The binder lay across a mixed surface of its target, a GAF domain-containing protein from Comamonadaceae: exposed helices on one side, and on the other a strand and loops offering both nonpolar side chains and open backbone. It was a 78-residue minibinder with two helices.

Target sequence: MSAPSDPTRDALEAYKALLAATGPAGLDFLNARVPHRYTGVYRLDGAVLRNVHLFDKQGVVTPDFLATVPLQDSFCQFVMRDGGFSSRDTACDPRLDGHKYQGVMGSYHGLPLLDNQGQLYGTLCHFDTERFPLPDEEYALLQKVARVLPAYLNKRPIPPV

Starting binder: MTELELVILIIENTSSQIAGLMKQILDLIKTGEYKTKKGKQKLKFVMKQLKESMGDMPEYEADLKKAIPKEIKRRENN

This is the structural model for those sequences.
């Protein structure tokens, strides 16, 4: 029996259409689906993560501690170790025991981003100081977005002649 | 040319990212690094990414599932 339409596939197609039409990242579309304050793209640069794009529901200037994050201070290190990392309540997550931001960054959900040669580019993440779950279907959407987004991170509007 | 190398060659014209993931697996096997602690972690990471990407290319998934263990066994028998 054919299933009804798949909401995750429908959301992915809407996201892809948005990227094709407007160019960069589409983080506002992704963030609108979740209660988390932030949705971000970070590029790995040695032992440092550099923010490439950030959507902030409050719309304030990106603070320095979110613009450049040492890898050891980030939860992105666990994304790299495990191929994805999702914590709805970091204070109670034993995988984070000993990390200095456990419980300070109350929730974090991250996926690896790969370049067109399959090498690690960085991460795509939702996060907040408050504790919010990410439903399995939203995490699955984020996984699929992580596979398509890197092609658009190198696109730039062609300047006027 | 091994079966894994052939699958990589065929896929490269369709998806450079998937071919790149497969090349990382091949390199881990050829160098023996898949036996080391760091190599096992990298292999686990790359295999997870490959599995998640192959949902868009199911026609090659069966070939990969056969080719990778065969390449490992071939290296272990050298």
């Amino acid at each position: 029996m054919s299933a009804p339409s798949d909401p995750t596939r429908d959301a992915l197609e809407a996201y892809k259409a948005l990227l094709a039409a407007t160019g960069p990242a589409g983080l506002d579309f992704l963030n609108a689906r979740v209660p988390h304050r932030y949705t971000g793209v970070y590029r790995l640069d040695g032992a440092v993560l550099r923010n490439v794009h950030l959507f902030d529901k409050q719309g304030v200037v990106t603070p320095d501690f979110l613009a450049t994050v040492p890898l050891q201070d980030s939860f992105c290190q666990f994304v790299m170790r495990d191929g994805g990392f999702s914590s709805r309540d970091t204070a109670c997550d034993p995988r984070l025991d000993g990390h200095k931001y456990q419980g300070v960054m109350g929730s974090y959900h991250g996926l690896p981003l790969l370049d067109n040669q399959g090498q690690l580019y960085g991460t795509l993440c939702h996060f907040d100081t408050e504790r919010f779950p990410l439903p399995d279907e939203e995490y699955a959407l984020l996984q699929k977005v992580a596979r398509v987004l890197p092609a658009y991170l190198n696109k730039r509007p062609i300047p006027p002649v | 040319m091994t079966e894994l190398e052939l699958v990589i060659l065929i896929i490269e014209n369709t998806s450079s990212q998937i071919a790149g993931l497969m090349k990382q697996i091949l390199d881990l096997i050829k160098t023996g690094e898949y036996k080391t602690k760091k190599g096992k972690q990298k292999l686990k990471f790359v295999m997870k990414q490959l599995k998640e990407s192959m949902g868009d290319m199911p026609e090659y998934e069966a070939d990969l599932k056969k080719a990778i263990p065969k390449e490992i066994k071939r290296r272990e028998n050298n």

The structures and outcomes here were all computed, and none was measured experimentally. In each trial, a script made replacements in the best binder so far, the incumbent.

## Trial 1: K42H

Lys42, on the binder's second helix, had no steady contact with the target. Here is what K42H did to predicted affinity: it raised it greatly, and the variant became the incumbent. His42 made no steady contact either, but the pose shifted. Binder Met1 gained a backbone hydrogen bond with target Ala20, and binder Leu6 settled against target Lys16 and Ala20, while binder Gln17 lost its backbone bond to target Asn116. The benefit probably came from this reseating, though the contacts did not explain how histidine caused it.

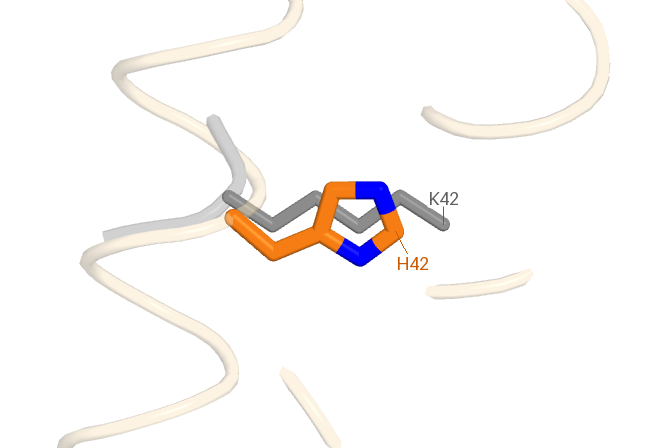
K42H, with the old side chain gray and the new one orange; target residues, blue in close-ups, were too distant to draw. The close-ups each come from a single predicted structure, whose polar contacts are dashed; some don't hold up in repeat predictions, and the text doesn't count them.

## Trial 2: E52S+E59R

Both glutamates formed salt bridges from the second helix, Glu52 with target Arg147 and Glu59 with target Lys144. For predicted binding, E52S+E59R was harmful and was dropped. Ser52 still touched target Arg147, but both bridges were gone, and Arg59 sat near target Arg9 and Lys144. Removing two acids opposite this basic patch probably cost more than the other contacts could repay.

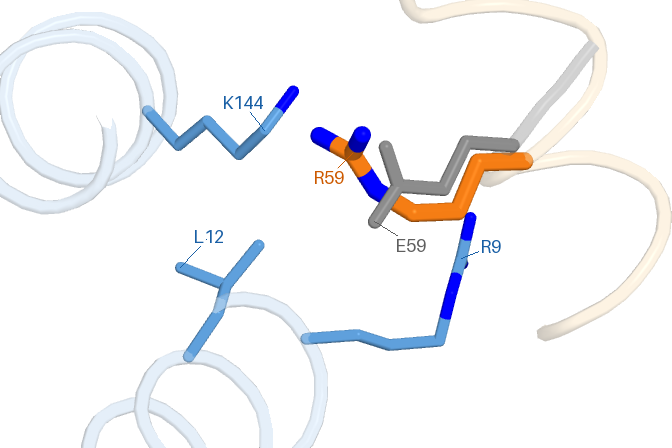
E59R with target Arg9, Leu12 and Lys144.

## Trial 3: D56E+E59K

Binder Asp56 was paired with target Arg147, and binder Glu59 with target Lys144. The computed call on D56E+E59K was no real difference, so the incumbent stayed. Lys59 now faced a like charge, but the longer Glu56 took over the bridge to target Lys144, and binder Gln49 and Ser53 hydrogen-bonded to target Arg147. This exchange of partners may have balanced the losses.

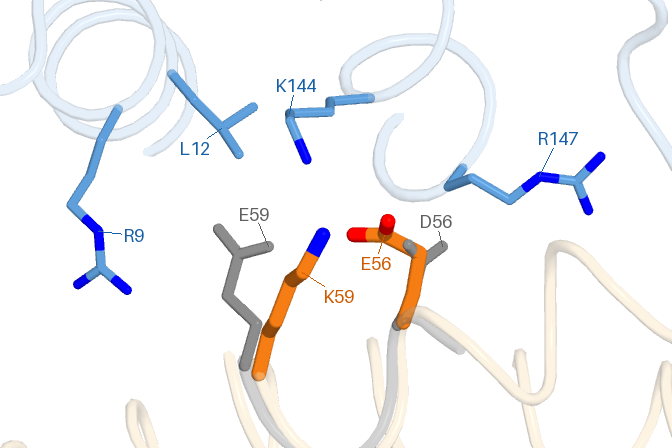
D56E+E59K with target Arg9, Leu12, Lys144 and Arg147.

## Trial 4: L9K+Q24H+A62R+K66L

On the first helix, Leu9 rested against target Ala151 and Lys155, and Gln24 hydrogen-bonded to the backbone of target Gly118. Binder Ala62 and Lys66 had no steady partners. Modelled against the target, the variant showed a large loss in affinity and was discarded. It could not be placed reliably. A lysine beside target Lys155 was a plausible culprit, but no replacement was tested separately.

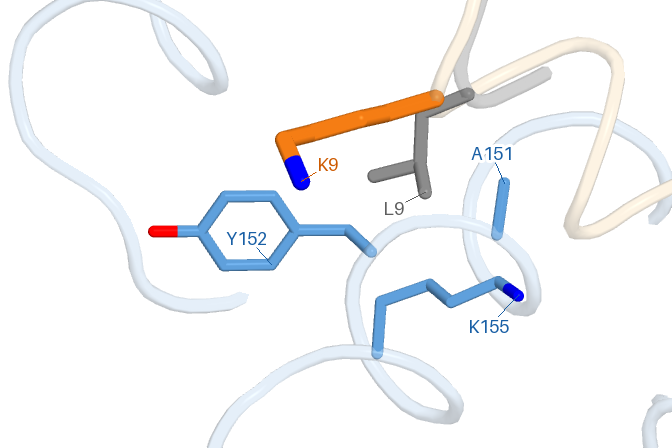
L9K laid onto the earlier pose, with target Ala151, Tyr152 and Lys155.

## Trial 5: L9K+I10W+F45N+D56W

Binder Leu9 and Ile10 together covered target Val148, Ala151 and Lys155. Binder Phe45 nestled among target Met80, Gly83, Pro112 and Leu114, while binder Asp56 bridged to target Arg147. These replacements lowered predicted affinity sharply and were rejected. No dependable pose emerged. Making two nonpolar contacts polar, enlarging a third and removing a salt bridge could each have contributed.

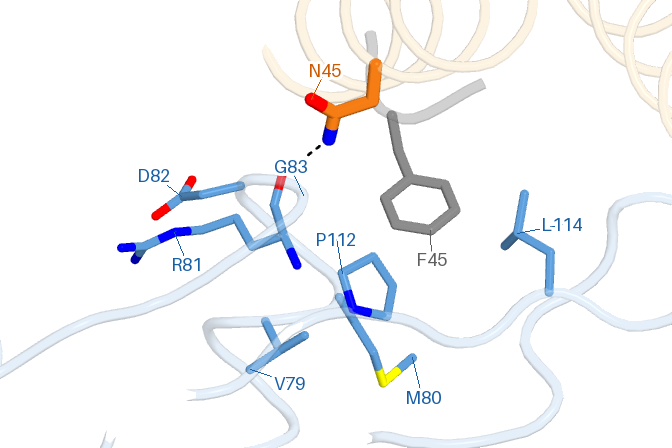
F45N with target Met80, Gly83, Pro112, Leu114 and their neighbours.

## Trial 6: Q49W+K66N

On the second helix, Gln49 lay against target Leu114, whereas Lys66 made no lasting contact. For modelled binding, Q49W+K66N was harmful, and the incumbent stood. Trp49 reached target Pro112, Leu114 and Arg147, but binder Phe45, Lys48 and Asp56 lost their packing against target Met80, Gly83 and Arg147, respectively. The bulky indole seemed to gain its contacts at its neighbours' expense.

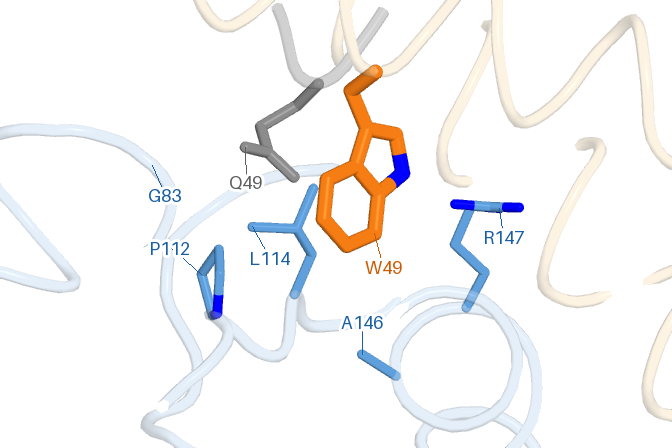
Q49W with target Pro112, Leu114 and Arg147.

## Trial 7: Y34F+M54Q+A62K+E76L

Tyr34 sat in the binder's loop, and Met54, Ala62 and Glu76 on its second helix, all without steady target contacts. The predicted verdict was essentially no difference, and the set was not kept. The new side chains found no partners either, which probably explained why even changes of charge were tolerated.

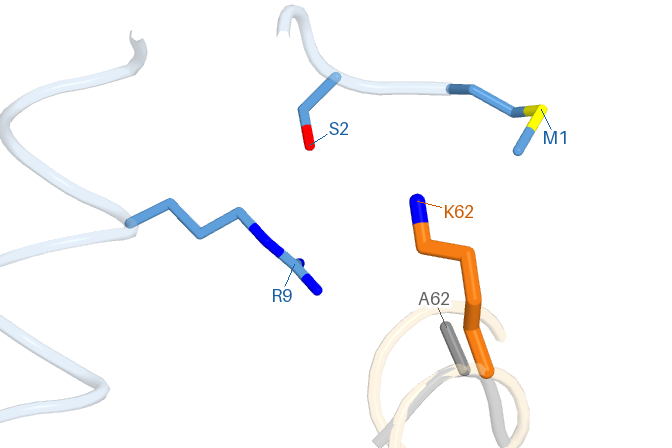
A62K with target Met1, Ser2 and Arg9.

## Trial 8: E52A+S53R

Binder Glu52 formed a salt bridge with target Arg147, which binder Ser53 only grazed. Against the target, E52A+S53R gave a gain in predicted affinity and became the incumbent. Ala52 stayed in contact without the bridge, Arg53 stretched across target Leu114 and Arg147, and binder Lys48 gained a hydrogen bond to the backbone of target Asp82.

Arginine's long aliphatic stem may have added enough packing to outweigh the nearby like charge. The Lys48 bond had also appeared in trial 2, so it was unlikely to be the whole explanation, and neither replacement was tried alone.

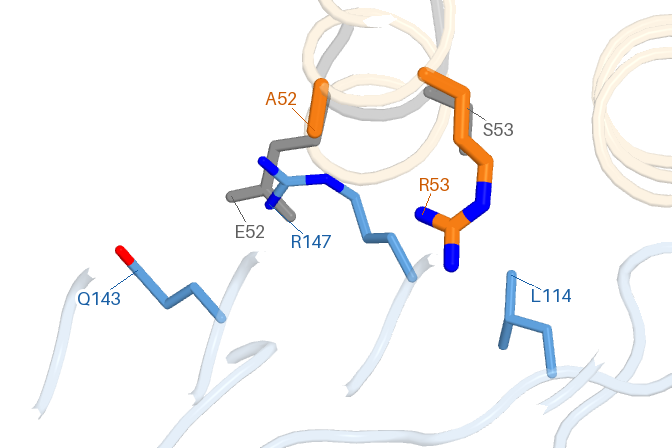
E52A+S53R with target Leu114, Gln143 and Arg147.

## Trial 9: K48L+Q49E+R53H+K66R

Along the second helix, Lys48 bonded to the backbone of target Asp82, while Gln49 and Arg53 shared target Leu114, and Lys66 lay near target Arg9. The replacements left predicted affinity about unchanged and were not adopted. Leu48 gave up the hydrogen bond, but Glu49 and His53 preserved their predecessors' packing, and Arg66 still faced a like charge. Keeping the target's strand covered may have mattered more than that bond.

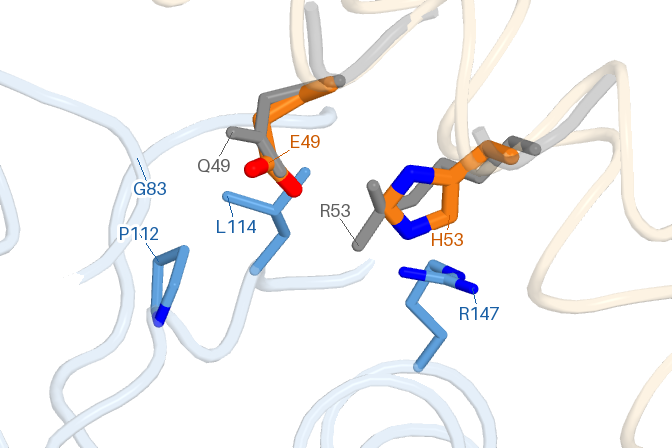
Q49E+R53H with target Gly83, Pro112, Leu114 and Arg147.

## Trial 10: A52L

Binder Ala52 rested against target Arg147. For computed binding, A52L was inconsequential, so alanine stayed. Leucine touched the same arginine and nothing new, suggesting that there was no pocket here for extra carbon atoms to fill.

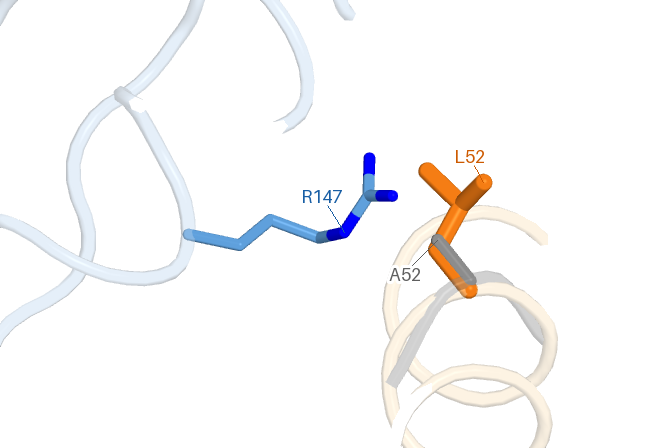
A52L with target Arg147.

## Trial 11: Q49M

Binder Gln49 leaned on Leu114 in the target's strand. The call on Q49M was no appreciable difference in predicted affinity, and glutamine remained. Methionine also reached target Pro112. A flexible nonpolar chain looked suited to this patch, yet the added contact brought no evident advantage.

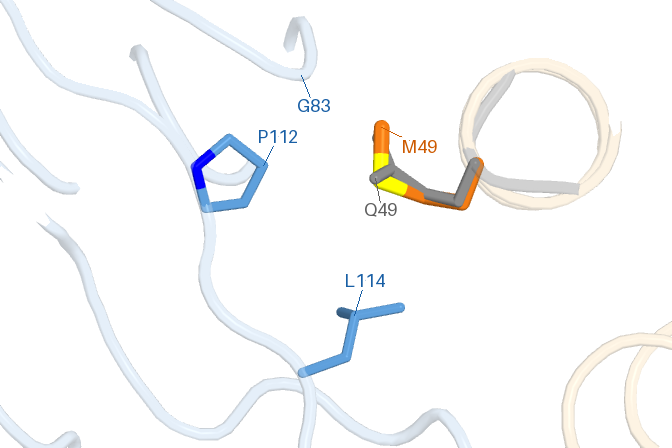
Q49M with target Gly83, Pro112 and Leu114.

## Trial 12: T14Q+G20L

On the first helix, Thr14 just brushed target Arg147, and Gly20 skimmed target Gln117. Modelled against the target, T14Q+G20L suffered a large loss in affinity and was dropped. Its position on the target was uncertain. Both replacements added bulk, so these small residues may have been providing clearance, although the pair could not show which mattered.

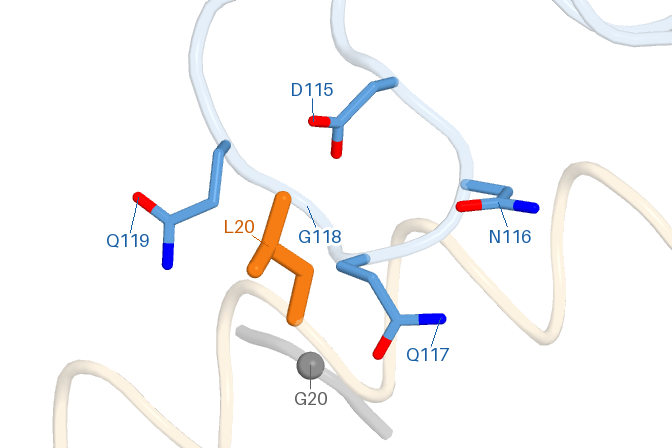
G20L laid onto the earlier pose, with target Asp115 through Gln119.

## Trial 13: D56H

Binder Asp56 lay against target Arg147 and formed a salt bridge with it. D56H lowered predicted affinity greatly, and aspartate was retained. This single replacement was enough to leave no trustworthy pose. A larger, mostly neutral histidine presumably could not stand in for the carboxylate, especially with binder Glu52 gone and binder Arg53 adding positive charge nearby.

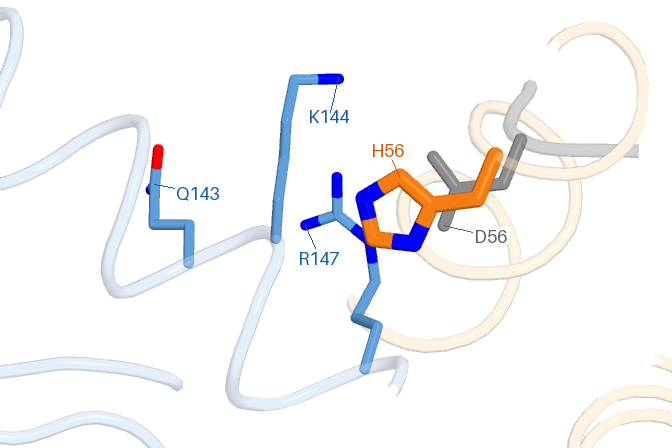
D56H laid onto the earlier pose, with target Gln143, Lys144 and Arg147.

## Trial 14: V7A+M22K+M54Q+K66R

Val7 and Met22 on the first helix and Met54 on the second had no steady target contacts, while binder Lys66 sat near target Arg9. For predicted binding, the combination was beneficial, and it became the incumbent. None of the new residues engaged the target steadily, but the like-charge encounter at position 66 disappeared, and binder Leu6 gained contact with target Leu19.

A subtle adjustment of the helices was possible, though the contacts did not establish a cause. M54Q and K66R had each appeared in an earlier neutral set, and no single replacement could be credited.

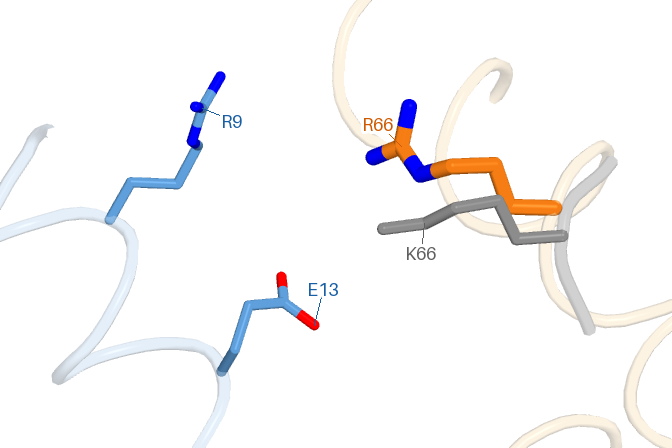
K66R with target Arg9 and Glu13.

## Trial 15: S16Q+Q17K+F45V+R53Y

Binder Ser16 hydrogen-bonded to the backbone of target Asn116, and binder Gln17 to that of target Leu114 and Asp115. From the second helix, Phe45 and Arg53 both pressed on target Leu114 and its surroundings. The variant showed a large loss in computed affinity and was rejected. With no reliable pose to inspect, the likeliest reading was that it had disturbed the backbone bonds and the aromatic packing together.

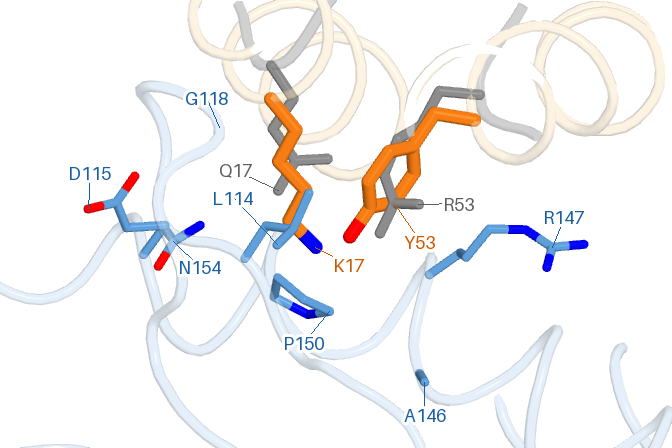
Q17K+R53Y laid onto the earlier pose, with target Leu114, Asp115, Gly118 and Arg147.

## Trial 16: L21I+Q49M+R53H+D56M

Binder Leu21, Gln49 and Arg53 converged on target Leu114, with Leu21 also touching target Gly118. Binder Asp56 held its bridge to target Arg147. The predicted verdict on this set was worse, and the incumbent stayed. Ile21, Met49 and His53 still covered target Leu114, but Ile21 no longer reached target Gly118. Met56 lay against target Lys144 and Arg147 with no charge to offer.

Although binder Glu59 gained a bridge to target Lys144, binder Met1, Leu6 and Ile10 each lost a contact. The missing acid was a reasonable suspect after trial 13, but the other replacements may have shared the cost.

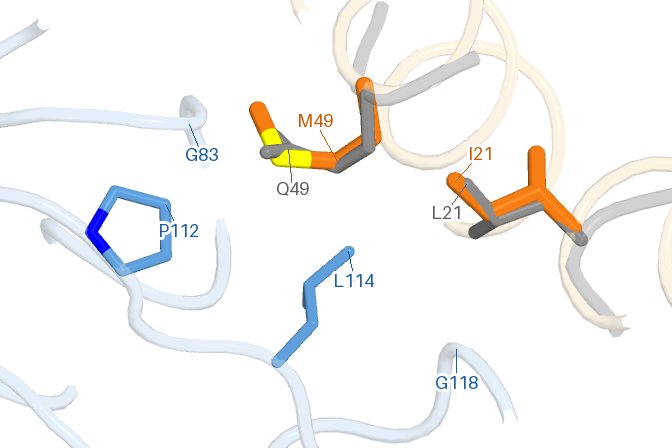
L21I+Q49M with target Gly83, Pro112, Leu114 and Gly118.

## Trial 17: A52W

Binder Ala52 still touched only target Arg147. For expected binding, A52W made little difference and was not kept. Even tryptophan found no additional partner. Like the leucine result, this suggested an open edge where extra bulk could point toward solvent.

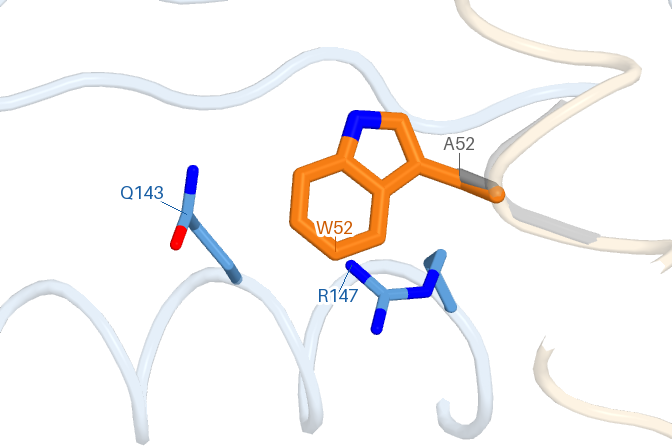
A52W with target Gln143 and Arg147.

## Trial 18: Q49M

Binder Gln49 lay against target Leu114, now in an incumbent carrying the replacements from trial 14. This time Q49M lowered predicted affinity and was dropped. Met49 again reached target Pro112, and the first helix gained some contacts. However, binder Leu21 and Arg53 came away from target Leu114, and binder Ala52 from target Arg147. Methionine apparently unsettled the shared packing in this background, despite being tolerated in the earlier one.

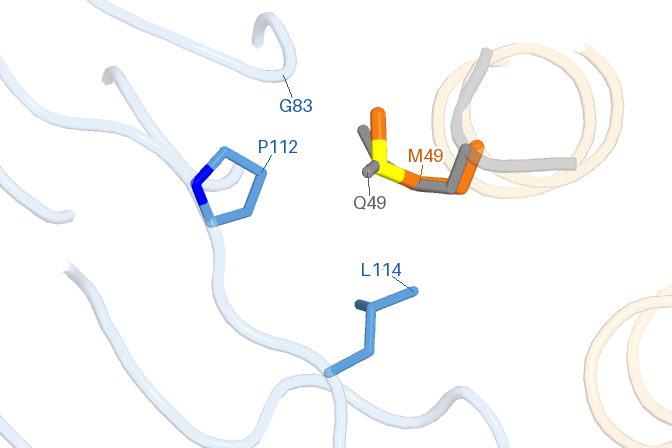
Q49M with target Gly83, Pro112 and Leu114.

## The resulting design and what the target favored

The best design came from trial 14 and carried V7A+M22K+K42H+E52A+S53R+M54Q+K66R. It was predicted to bind far better than the starting binder, with a confidently modelled interface.

Final binder: MTELELAILIIENTSSQIAGLKKQILDLIKTGEYKTKKGKQHLKFVMKQLKARQGDMPEYEADLKRAIPKEIKRRENN

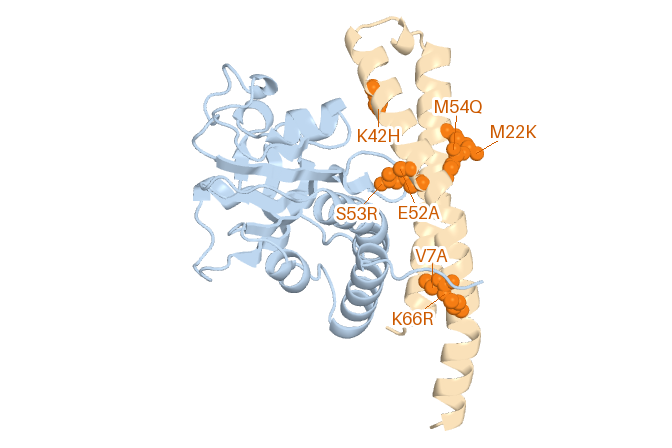
The whole final complex, with the target pale blue, the binder pale orange and side chains that differ from the start as orange spheres.

On the first helix, the predictions favored designs that kept nonpolar Leu6, Leu9 and Ile10 against the target's helices, and polar Ser16, Gln17 and Gln24 bonded to the target backbone from Leu114 to Gly118. Binder Leu21, aromatic Phe45, Gln49 and the long Arg53 surrounded target Leu114. Most of these preferences rested on contacts and combined replacements. The clearest single preference was for an acid at binder position 56, facing target Arg147 and Lys144, whereas binder position 52 accepted alanine, leucine or tryptophan.

The predictions argued against removing that acid or putting tryptophan or methionine at binder position 49. Less specifically, they disfavored sets that put lysine at position 9, shrank Phe45, or enlarged Thr14 and Gly20. They favored keeping the shared packing and charge pairing intact, while also exploring positions outside the interface, such as 42, that could change how the binder sat.